Designing a minibinder for a tautomerase domain protein

The target is a 4-oxalocrotonate tautomerase domain-containing protein from a Candidatus Moranbacteria bacterium: MLTIKTWCLPAGLSEEDLNNLHNAIVAAVISVPETGVKDESMMLNLFPTDMMSYGLGNEISIEITQVPSSCTPLKRAELAAAVGLAVRRLFPKANIGCEALPVNNTATYWSAISKEKQFTEECKEEFHK

The starting binder has 63 residues: SEEEYRVLRRVLALVEDPDDLGDAKSTAMLFIQAAKEEDPNISERERERQALAGVRRFFPVRN

Structure prediction before any mutation:
């Protein structure tokens, strides 16, 4: 699943700020149709709790991983630019880095606990009549 | 490099808002490297064309 981590966000971002940032990132990913991402349910967007960086002190680092092989190098560049510029618009004084890494020799596991519970509950209802 | 200077001059001429110039330069360089990765035999002219197309996609440009 295409995954985005945005590191070193400023401290004190409100829930509204984070929601606006999330929506901007999702829109940027969708704008590159070769990703196959049509809505936010098809991607993972993470804001790590690392609220500080060193060096220049104003860097925001974006890591996009598991980019589908349908994205050629030029399309990965489109994705990195789209996401990086979307974040840049919200943080105009920050230095933005954005890297889009293709999927490569990975195995991925996602739990589906809620599906299993729903199925179990439906079976119980059926048997209790 | 000579290519980088030539591309940056063309980006300067293309981009409408001076506040976008830094990001437009970074975007152009991103597309130069991506074009080389996609086709190592790509001509200098064609990768410059793709770099400017990338800038046009993401930034308001002069008519």
């Amino acid at each position: 699943m295409l995954t985005i981590k945005t590191w070193c966000l400023p401290a004190g971002l409100s829930e509204e700020d984070l929601n606006n940032l999330h929506n901007a990132i999702v829109a940027a990913v969708i704008s590159v149709p070769e990703t196959g991402v049509k809505d936010e349910s098809m991607m993972l967007n993470l804001f790590p709790t690392d609220m500080m960086s060193y060096g220049l002190g104003n860097e925001i680092s974006i890591e996009i991983t598991q980019v589908p092989s349908s994205c050629t190098p030029l399309k990965r560049a489109e994705l990195a630019a789209a996401v990086g510029l979307a974040v840049r618009r919200l943080f105009p004084k920050a230095n933005i880095g954005c890297e889009a890494l293709p999927v490569n020799n990975t195995a991925t596991y996602w739990s589906a606990i809620s599906k299993e519970k729903q199925f179990t509950e439906e079976c119980k209802e059926e048997f209790h009549k | 490099s000579e290519e980088e200077y030539r591309v940056l001059r063309r980006v300067l001429a293309l981009v409408e808002d001076p506040d976008d110039l830094g990001d437009a330069k970074s975007t152009a360089m991103l597309f130069i490297q991506a074009a080389k990765e996609e086709d190592p035999n790509i001509s200098e002219r064609e990768r410059e064309r793709q770099a400017l197309a990338g800038v046009r996609r993401f930034f308001p440009v002069r008519n």

The site is a target helix bearing Pro73, Leu74, Arg76, Ala77, Glu78, Ala81, Ala82, Leu85 and Arg88, plus the loop residue Thr72. The binder faces it with its second and third helices. All mutations are in the binder, and every residue numbered 72 or higher is the target's. Plausible as they may be, the structures and binding effects here are computed, not measured.

What happens to predicted affinity when Glu37Gln + Glu38Val enters the starting binder? Glu37 touches target Pro73 and forms a salt bridge with Arg76. Glu38 lies against Thr72, Pro73 and Leu74, hydrogen bonding to Thr72 and the Leu74 backbone.

Result: Predicted affinity falls sharply, and no reliable complex emerges. Glutamine lacks the charge and valine cannot accept those hydrogen bonds, so either loss may be responsible.

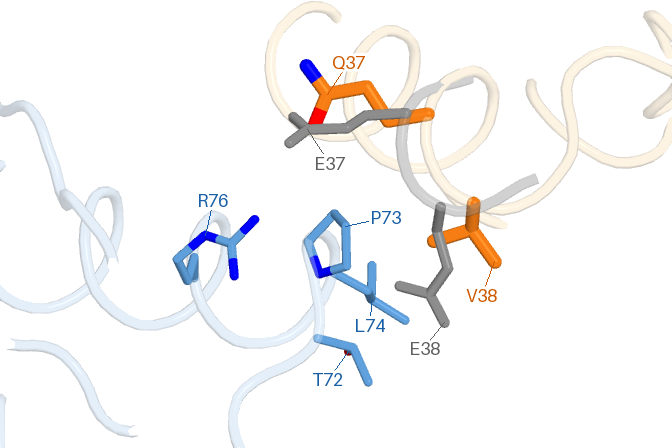
Glu37Gln and Glu38Val near target Thr72, Pro73, Leu74 and Arg76, with old side chains gray, new ones orange and target residues blue. The close-ups each come from a single predicted structure, whose polar contacts are dashed; the text counts only contacts that most of the models share.

Is Glu38Phe + Phe58Met a favourable change? Besides the hydrogen-bonding Glu38, it replaces a third-helix ring that covers target Glu78, Ala81, Ala82 and Leu85.

Result: No, it is predicted to be very unfavourable, and the binder's placement becomes uncertain. Polar bonds and a broad aromatic surface probably both suffer.

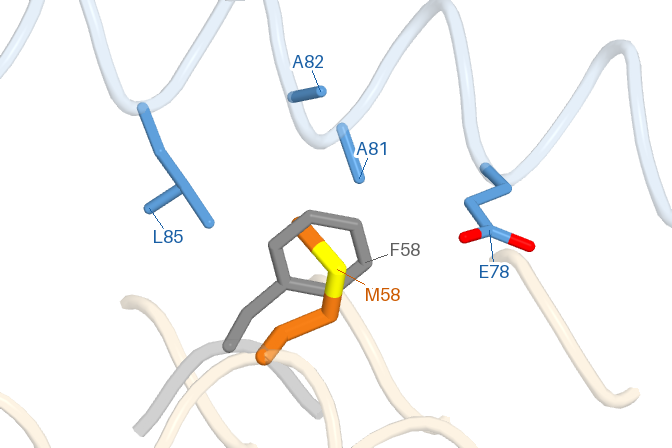
Phe58Met beside target Glu78, Ala81, Ala82 and Leu85.

Does Asp23Ser + Ala34Pro improve on the starting binder? Asp23 touches target Leu85 and pairs with Arg88, while Ala34 rests on Leu74.

Result: No, modelled binding declines steeply. Ser23 only touches Arg88, which now bonds with binder Asp19 and Asp20. Pro34 reaches Pro73, Leu74 and Ala77, but proline lacks a backbone amide hydrogen and may distort the second helix.

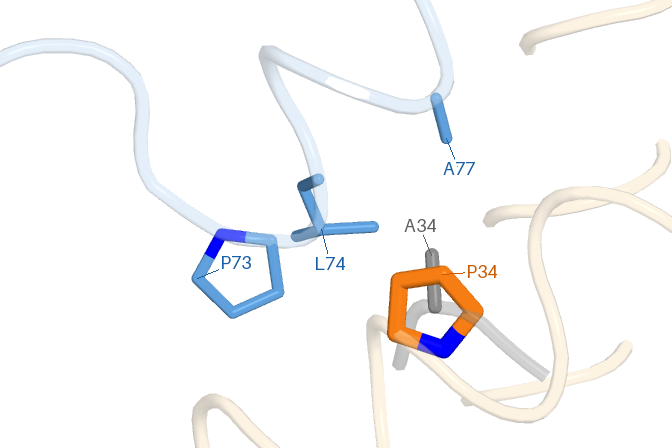
Ala34Pro with target Pro73, Leu74 and Ala77.

How does affinity respond to Gln50His + Arg57Lys? Gln50 lies on target Leu74. Arg57 forms a salt bridge with Glu78 but sits near the similarly charged Lys75.

Result: Predicted affinity rises, and this candidate becomes the best design so far. His50 keeps the Leu74 contact, and Lys57 lies against Glu78, without a clear salt bridge here, while staying away from Lys75. Less repulsion or a better fit of the ring on leucine could explain the gain.

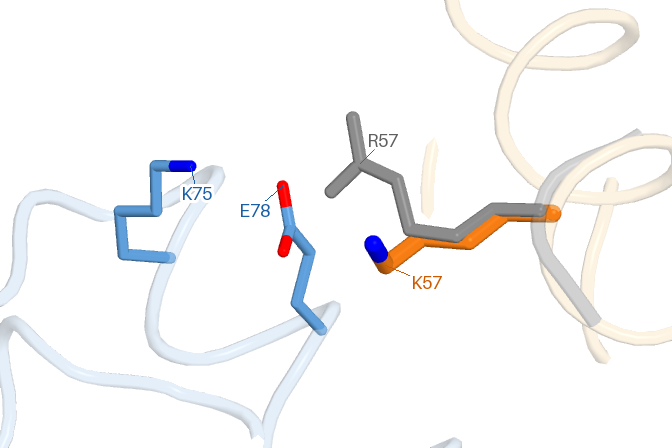
Arg57Lys near target Lys75 and Glu78.

Would Ala34Val + Ala35Ser be favourable on this new background? Ala34 now meets target Pro73 and Leu74, and Ala35 grazes Leu74.

Result: No, the prediction is strongly unfavourable. Ser35 still grazes Leu74 and Val34 adds Ala77, but Glu38 loses its bond to the Leu74 backbone and Leu30 leaves Ala81. The branched valine may wedge the helices apart.

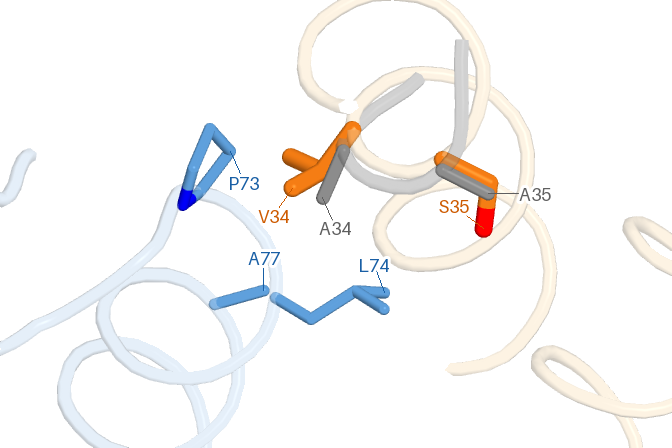
Ala34Val and Ala35Ser facing target Pro73, Leu74 and Ala77.

Compared with the best design so far, does Thr27Val + His50Phe bind better? Thr27 brushes target Ala81 and Leu85, and His50 sits on Leu74.

Result: No, predicted binding is far weaker, with no dependable arrangement of the chains. Both mutations remove polar groups, but there are no contacts to show which matters.

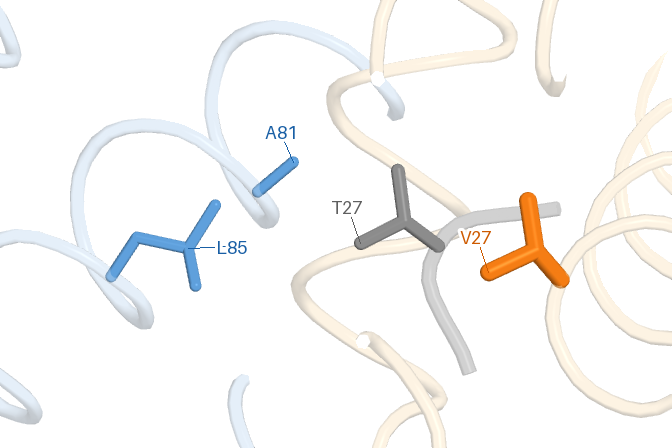
Thr27Val, laid onto the earlier design's pose, near target Ala81 and Leu85.

What does Asp23Gln + Glu38Ile do to affinity? Asp23 pairs with target Arg88 at one end of the site, and Glu38 bonds to Thr72 and Leu74 at the other.

Result: Expected affinity drops heavily, and the binder finds no convincing position. Removing both carboxylates plausibly loosens both ends together.

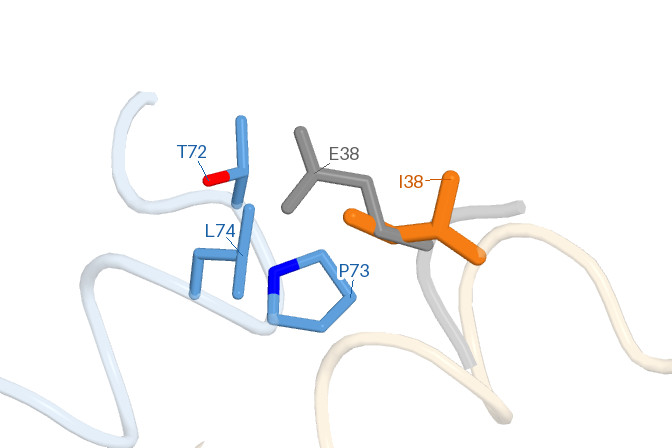
Glu38Ile beside target Thr72, Pro73 and Leu74.

Is Ala35Val + Glu38Trp a helpful change? Ala35 skims target Leu74, whose backbone bonds to Glu38.

Result: No, it is computed to be very harmful. Val35 gains nothing, Trp38 keeps only Pro73, and His50 loses Leu74. A large ring apparently cannot stand in for the glutamate's hydrogen bonds.

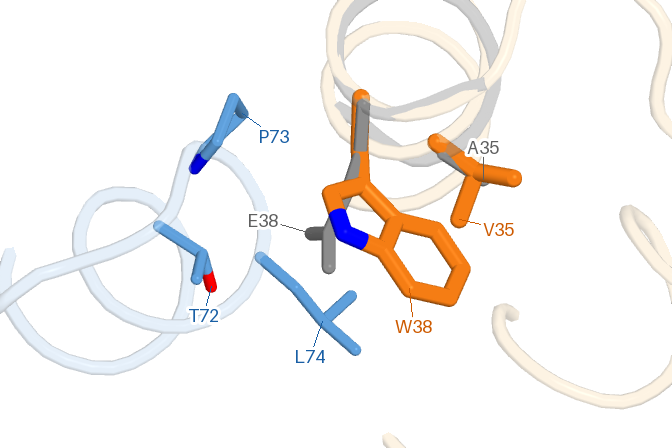
Ala35Val and Glu38Trp near target Thr72, Pro73 and Leu74.

Has binding improved with Phe31Ile + Phe59Leu? Phe31 lies across target Ala77 and Glu78, and Phe59, in the loop after the third helix, touches Leu85.

Result: No, modelled binding declines greatly. Leu59 retains Leu85, but Ile31 hardly reaches Leu74 and Ala77. Leu30 and Phe58 lose Ala81, and Lys57 loses Glu78, suggesting that the smaller side chains leave the interface poorly supported.

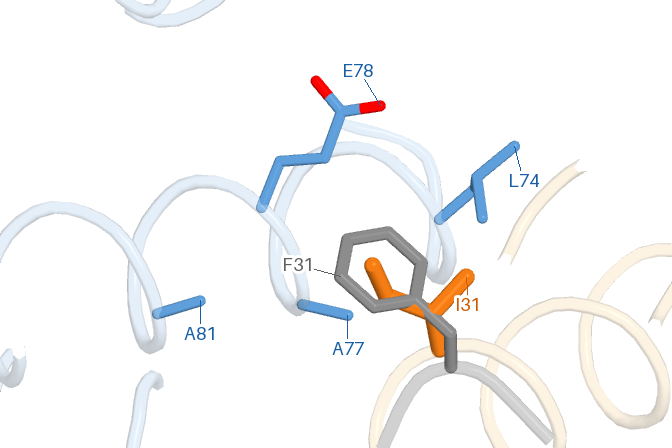
Phe31Ile opposite target Leu74, Ala77, Glu78 and Ala81.

What happens to affinity with Leu30Gly + Phe31Tyr? Leu30 covers target Ala77 and Ala81, next to Phe31 on Ala77 and Glu78.

Result: Predicted affinity rises, and both mutations join His50 and Lys57 in the best design so far. Gly30 only grazes Ala77, while Tyr31 keeps the ring's contacts. Relief of crowding or a hydroxyl suited to a partly polar setting might help, but the contacts do not explain the gain.

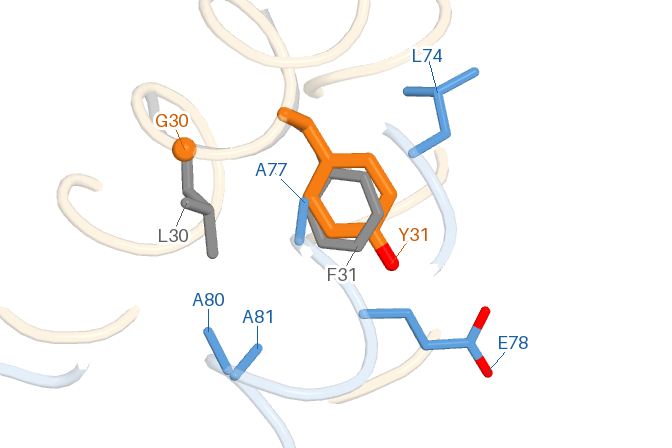
Leu30Gly and Phe31Tyr with target Leu74, Ala77, Glu78, Ala80 and Ala81.

Is Thr27Val + Arg47Leu favourable? Thr27 now brushes only target Ala81, and Arg47 has no lasting target contact.

Result: No, it is predicted to be unfavourable. Val27 settles on Ala81 and Leu47 stays off the target, but Phe58 loses Glu78 and Lys57 approaches Lys75. A shift of the third helix may outweigh the added packing.

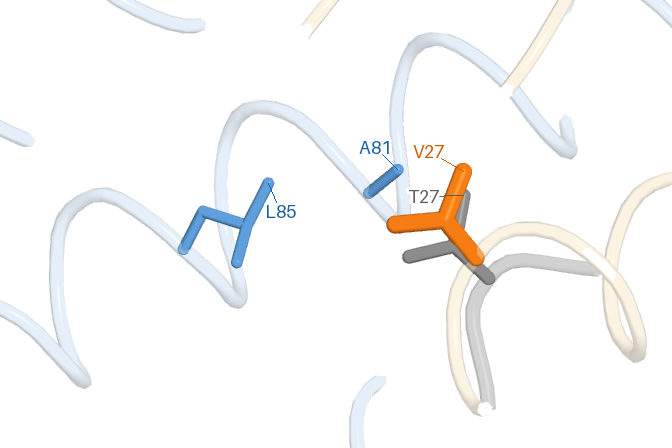
Thr27Val near target Ala81 and Leu85.

Does Asp23Ser + Glu38Tyr bind better than the best design so far? Asp23 still pairs with target Arg88, and Glu38 still bonds to Thr72 and Leu74.

Result: No, expected binding is much poorer, and no trustworthy complex forms. Hydroxyl groups seem unable to replace the charge and geometry of these carboxylates.

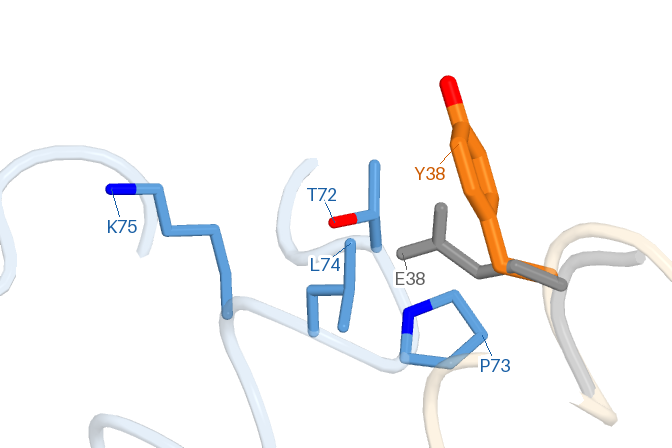
Glu38Tyr beside target Thr72, Pro73, Leu74 and Lys75.

Where does affinity go with Lys36Val + Glu48Gln? Neither original residue contacts the target consistently.

Result: Predicted affinity falls. The replacements make no steady contact either, so the interface offers no explanation. Valine's weaker preference for helices is one possibility.

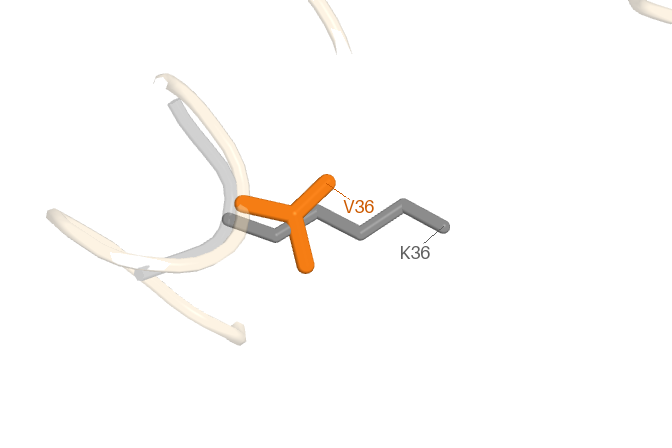
Lys36Val, with no target residue close enough to draw.

Would Glu3Ala + Lys25Arg be favourable? These residues, in the first and second helices, also lack steady target contacts.

Result: No, the computed effect is strongly unfavourable. Both positions stay off the target, while Asp23 packs closer to Arg88 and Phe58 loses Glu78. These small shifts hardly account for so large a decline.

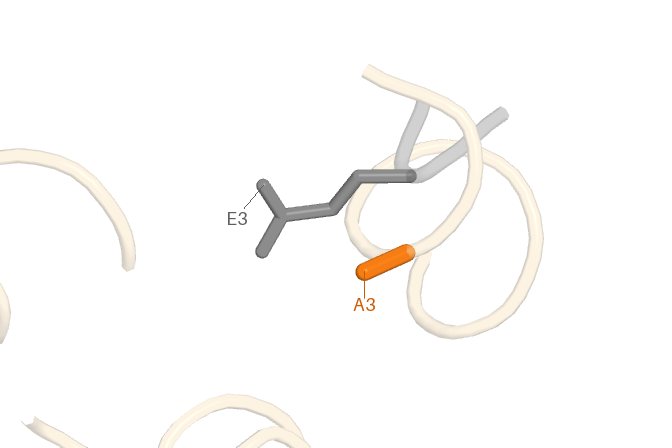
Glu3Ala, with the old binder laid onto the new pose and no target residue close enough to draw.

Is binding improved by Glu38Ile + Phe58Tyr? Glu38 hydrogen bonds at the start of the target helix, and Phe58 spans Glu78, Ala81, Ala82 and Leu85.

Result: No, predicted binding declines markedly. Ile38 touches Pro73 and Leu74 without hydrogen bonds. Tyr58 bonds to the Glu78 backbone but packs only against Ala81 and Leu85, so the new bond apparently fails to repay the losses.

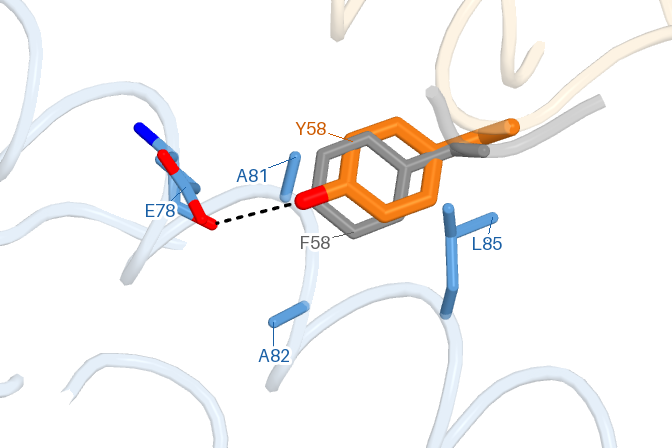
Phe58Tyr against target Glu78, Ala81, Ala82 and Leu85.

What becomes of affinity with Ala34Ile + Phe58Met? Ala34 fits against target Pro73 and Leu74, and Phe58 covers the patch around Ala81.

Result: Modelled affinity plunges, leaving the binding position unresolved. Isoleucine may crowd a tight spot, while flexible methionine may cover the patch less well than a ring.

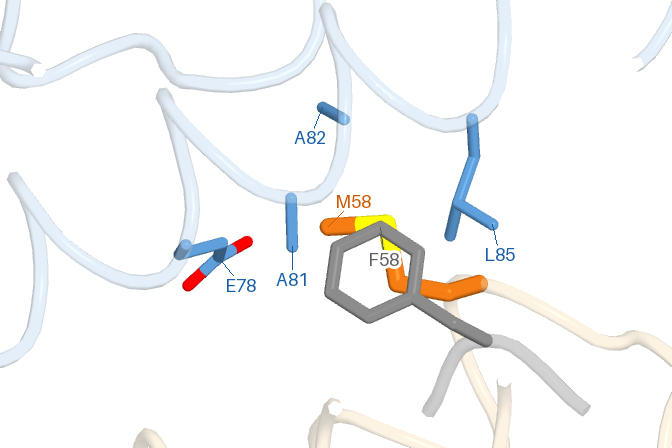
Phe58Met near target Glu78, Ala81, Ala82 and Leu85.

Is Tyr31Phe + His50Gln, which restores the starting residues there, favourable? Tyr31 lies on target Ala77 and Glu78, and His50 on Leu74.

Result: No, it is predicted to be highly unfavourable. Phe31 keeps the same partners, but Gln50 scarcely reaches Leu74, Lys57 nears Lys75, and Asp23 packs against Arg88. This suggests that Tyr31, His50 or both contribute to the earlier gains.

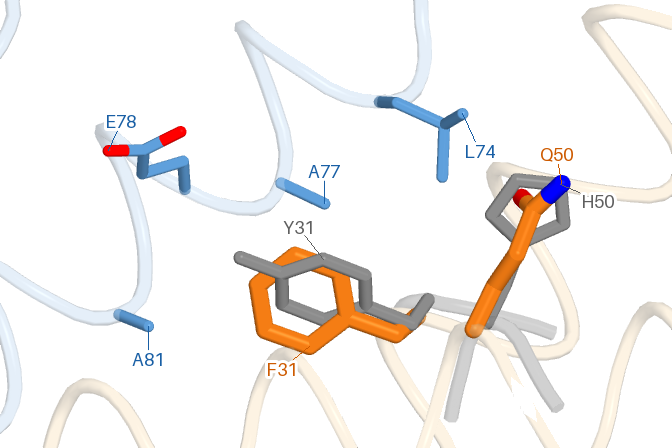
Tyr31Phe and His50Gln with target Leu74, Ala77, Glu78 and Ala81.

Does Ser26Ala + Arg45Ala improve binding? Neither Ser26 nor Arg45 holds a steady contact with the target.

Result: No, predicted binding is on a par, and the best design so far stays unchanged. The alanines also stay clear of the target, though Asp23 adds packing against Arg88. These positions appear to tolerate a small, helix-friendly residue.

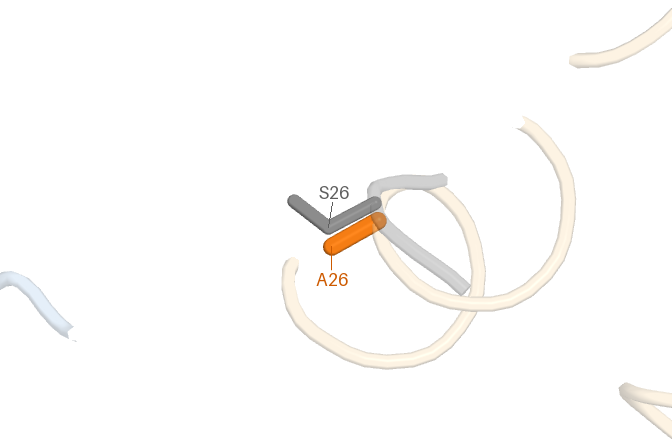
Ser26Ala, with no target residue near enough to draw.

How is affinity affected by Thr27Leu + Ala35Leu? Thr27 lightly touches target Ala81, and Ala35 lightly touches Leu74.

Result: Predicted affinity falls a long way. Each leucine packs against that same partner, Tyr31 gains Leu74, and the Phe58 backbone bonds to Arg89. However, Ala34 and Glu38 lose their packing on Leu74, and Phe58 leaves Ala81. The added bulk probably displaces better contacts.

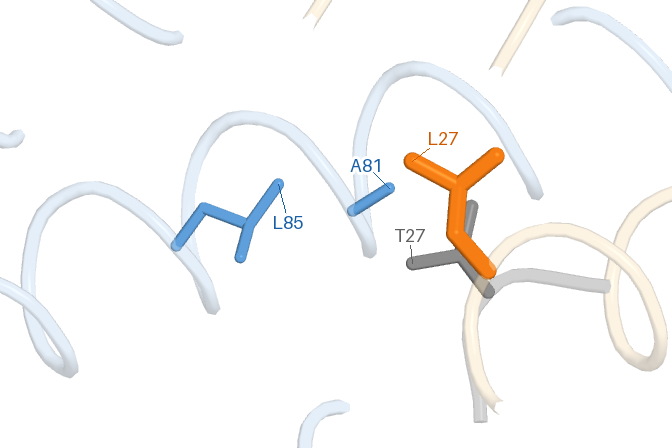
Thr27Leu beside target Ala81 and Leu85.

The best design overall carries Leu30Gly + Phe31Tyr + Gln50His + Arg57Lys. It is predicted to bind better than the start, with a confidently modelled interface: SEEEYRVLRRVLALVEDPDDLGDAKSTAMGYIQAAKEEDPNISERERERHALAGVRKFFPVRN

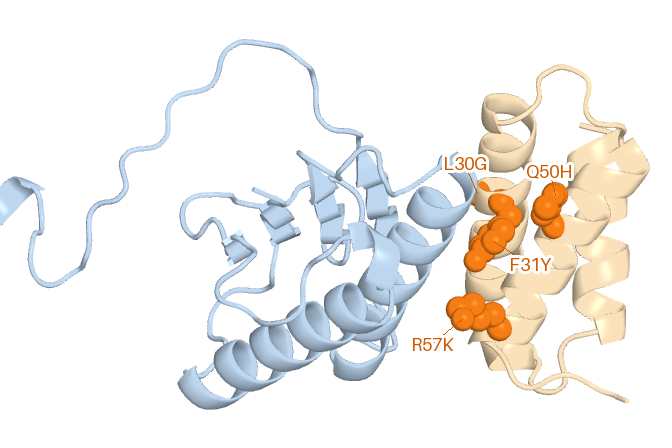
The final complex, with the target pale blue, the binder pale orange and side chains that differ from the start as orange spheres.

Every candidate pairs mutations, so preferences at single positions remain inferences. The predictions favor acidic binder residues at both ends of the site: Asp23 for target Arg88, Glu37 for Arg76, and Glu38 for hydrogen bonds to Thr72 and the Leu74 backbone. Between them, they favor rings against the target helix, with Tyr31 on Ala77 and Glu78, His50 on Leu74, Phe58 across Glu78, Ala81, Ala82 and Leu85, and Phe59 on Leu85. Lys57 forms a salt bridge with Glu78 in the final model and seems best kept away from Lys75.

The predictions also favor a small Ala34 against target Pro73 and Leu74, and accept glycine at binder position 30 alongside Tyr31. They argue against hydrophobic or aromatic replacements for Glu38, larger residues at 34 and 35, greasier ones at 27, and exchanging Phe58 for methionine or tyrosine. Extra contacts do not ensure a gain, and even mutations away from the interface can weaken predicted binding.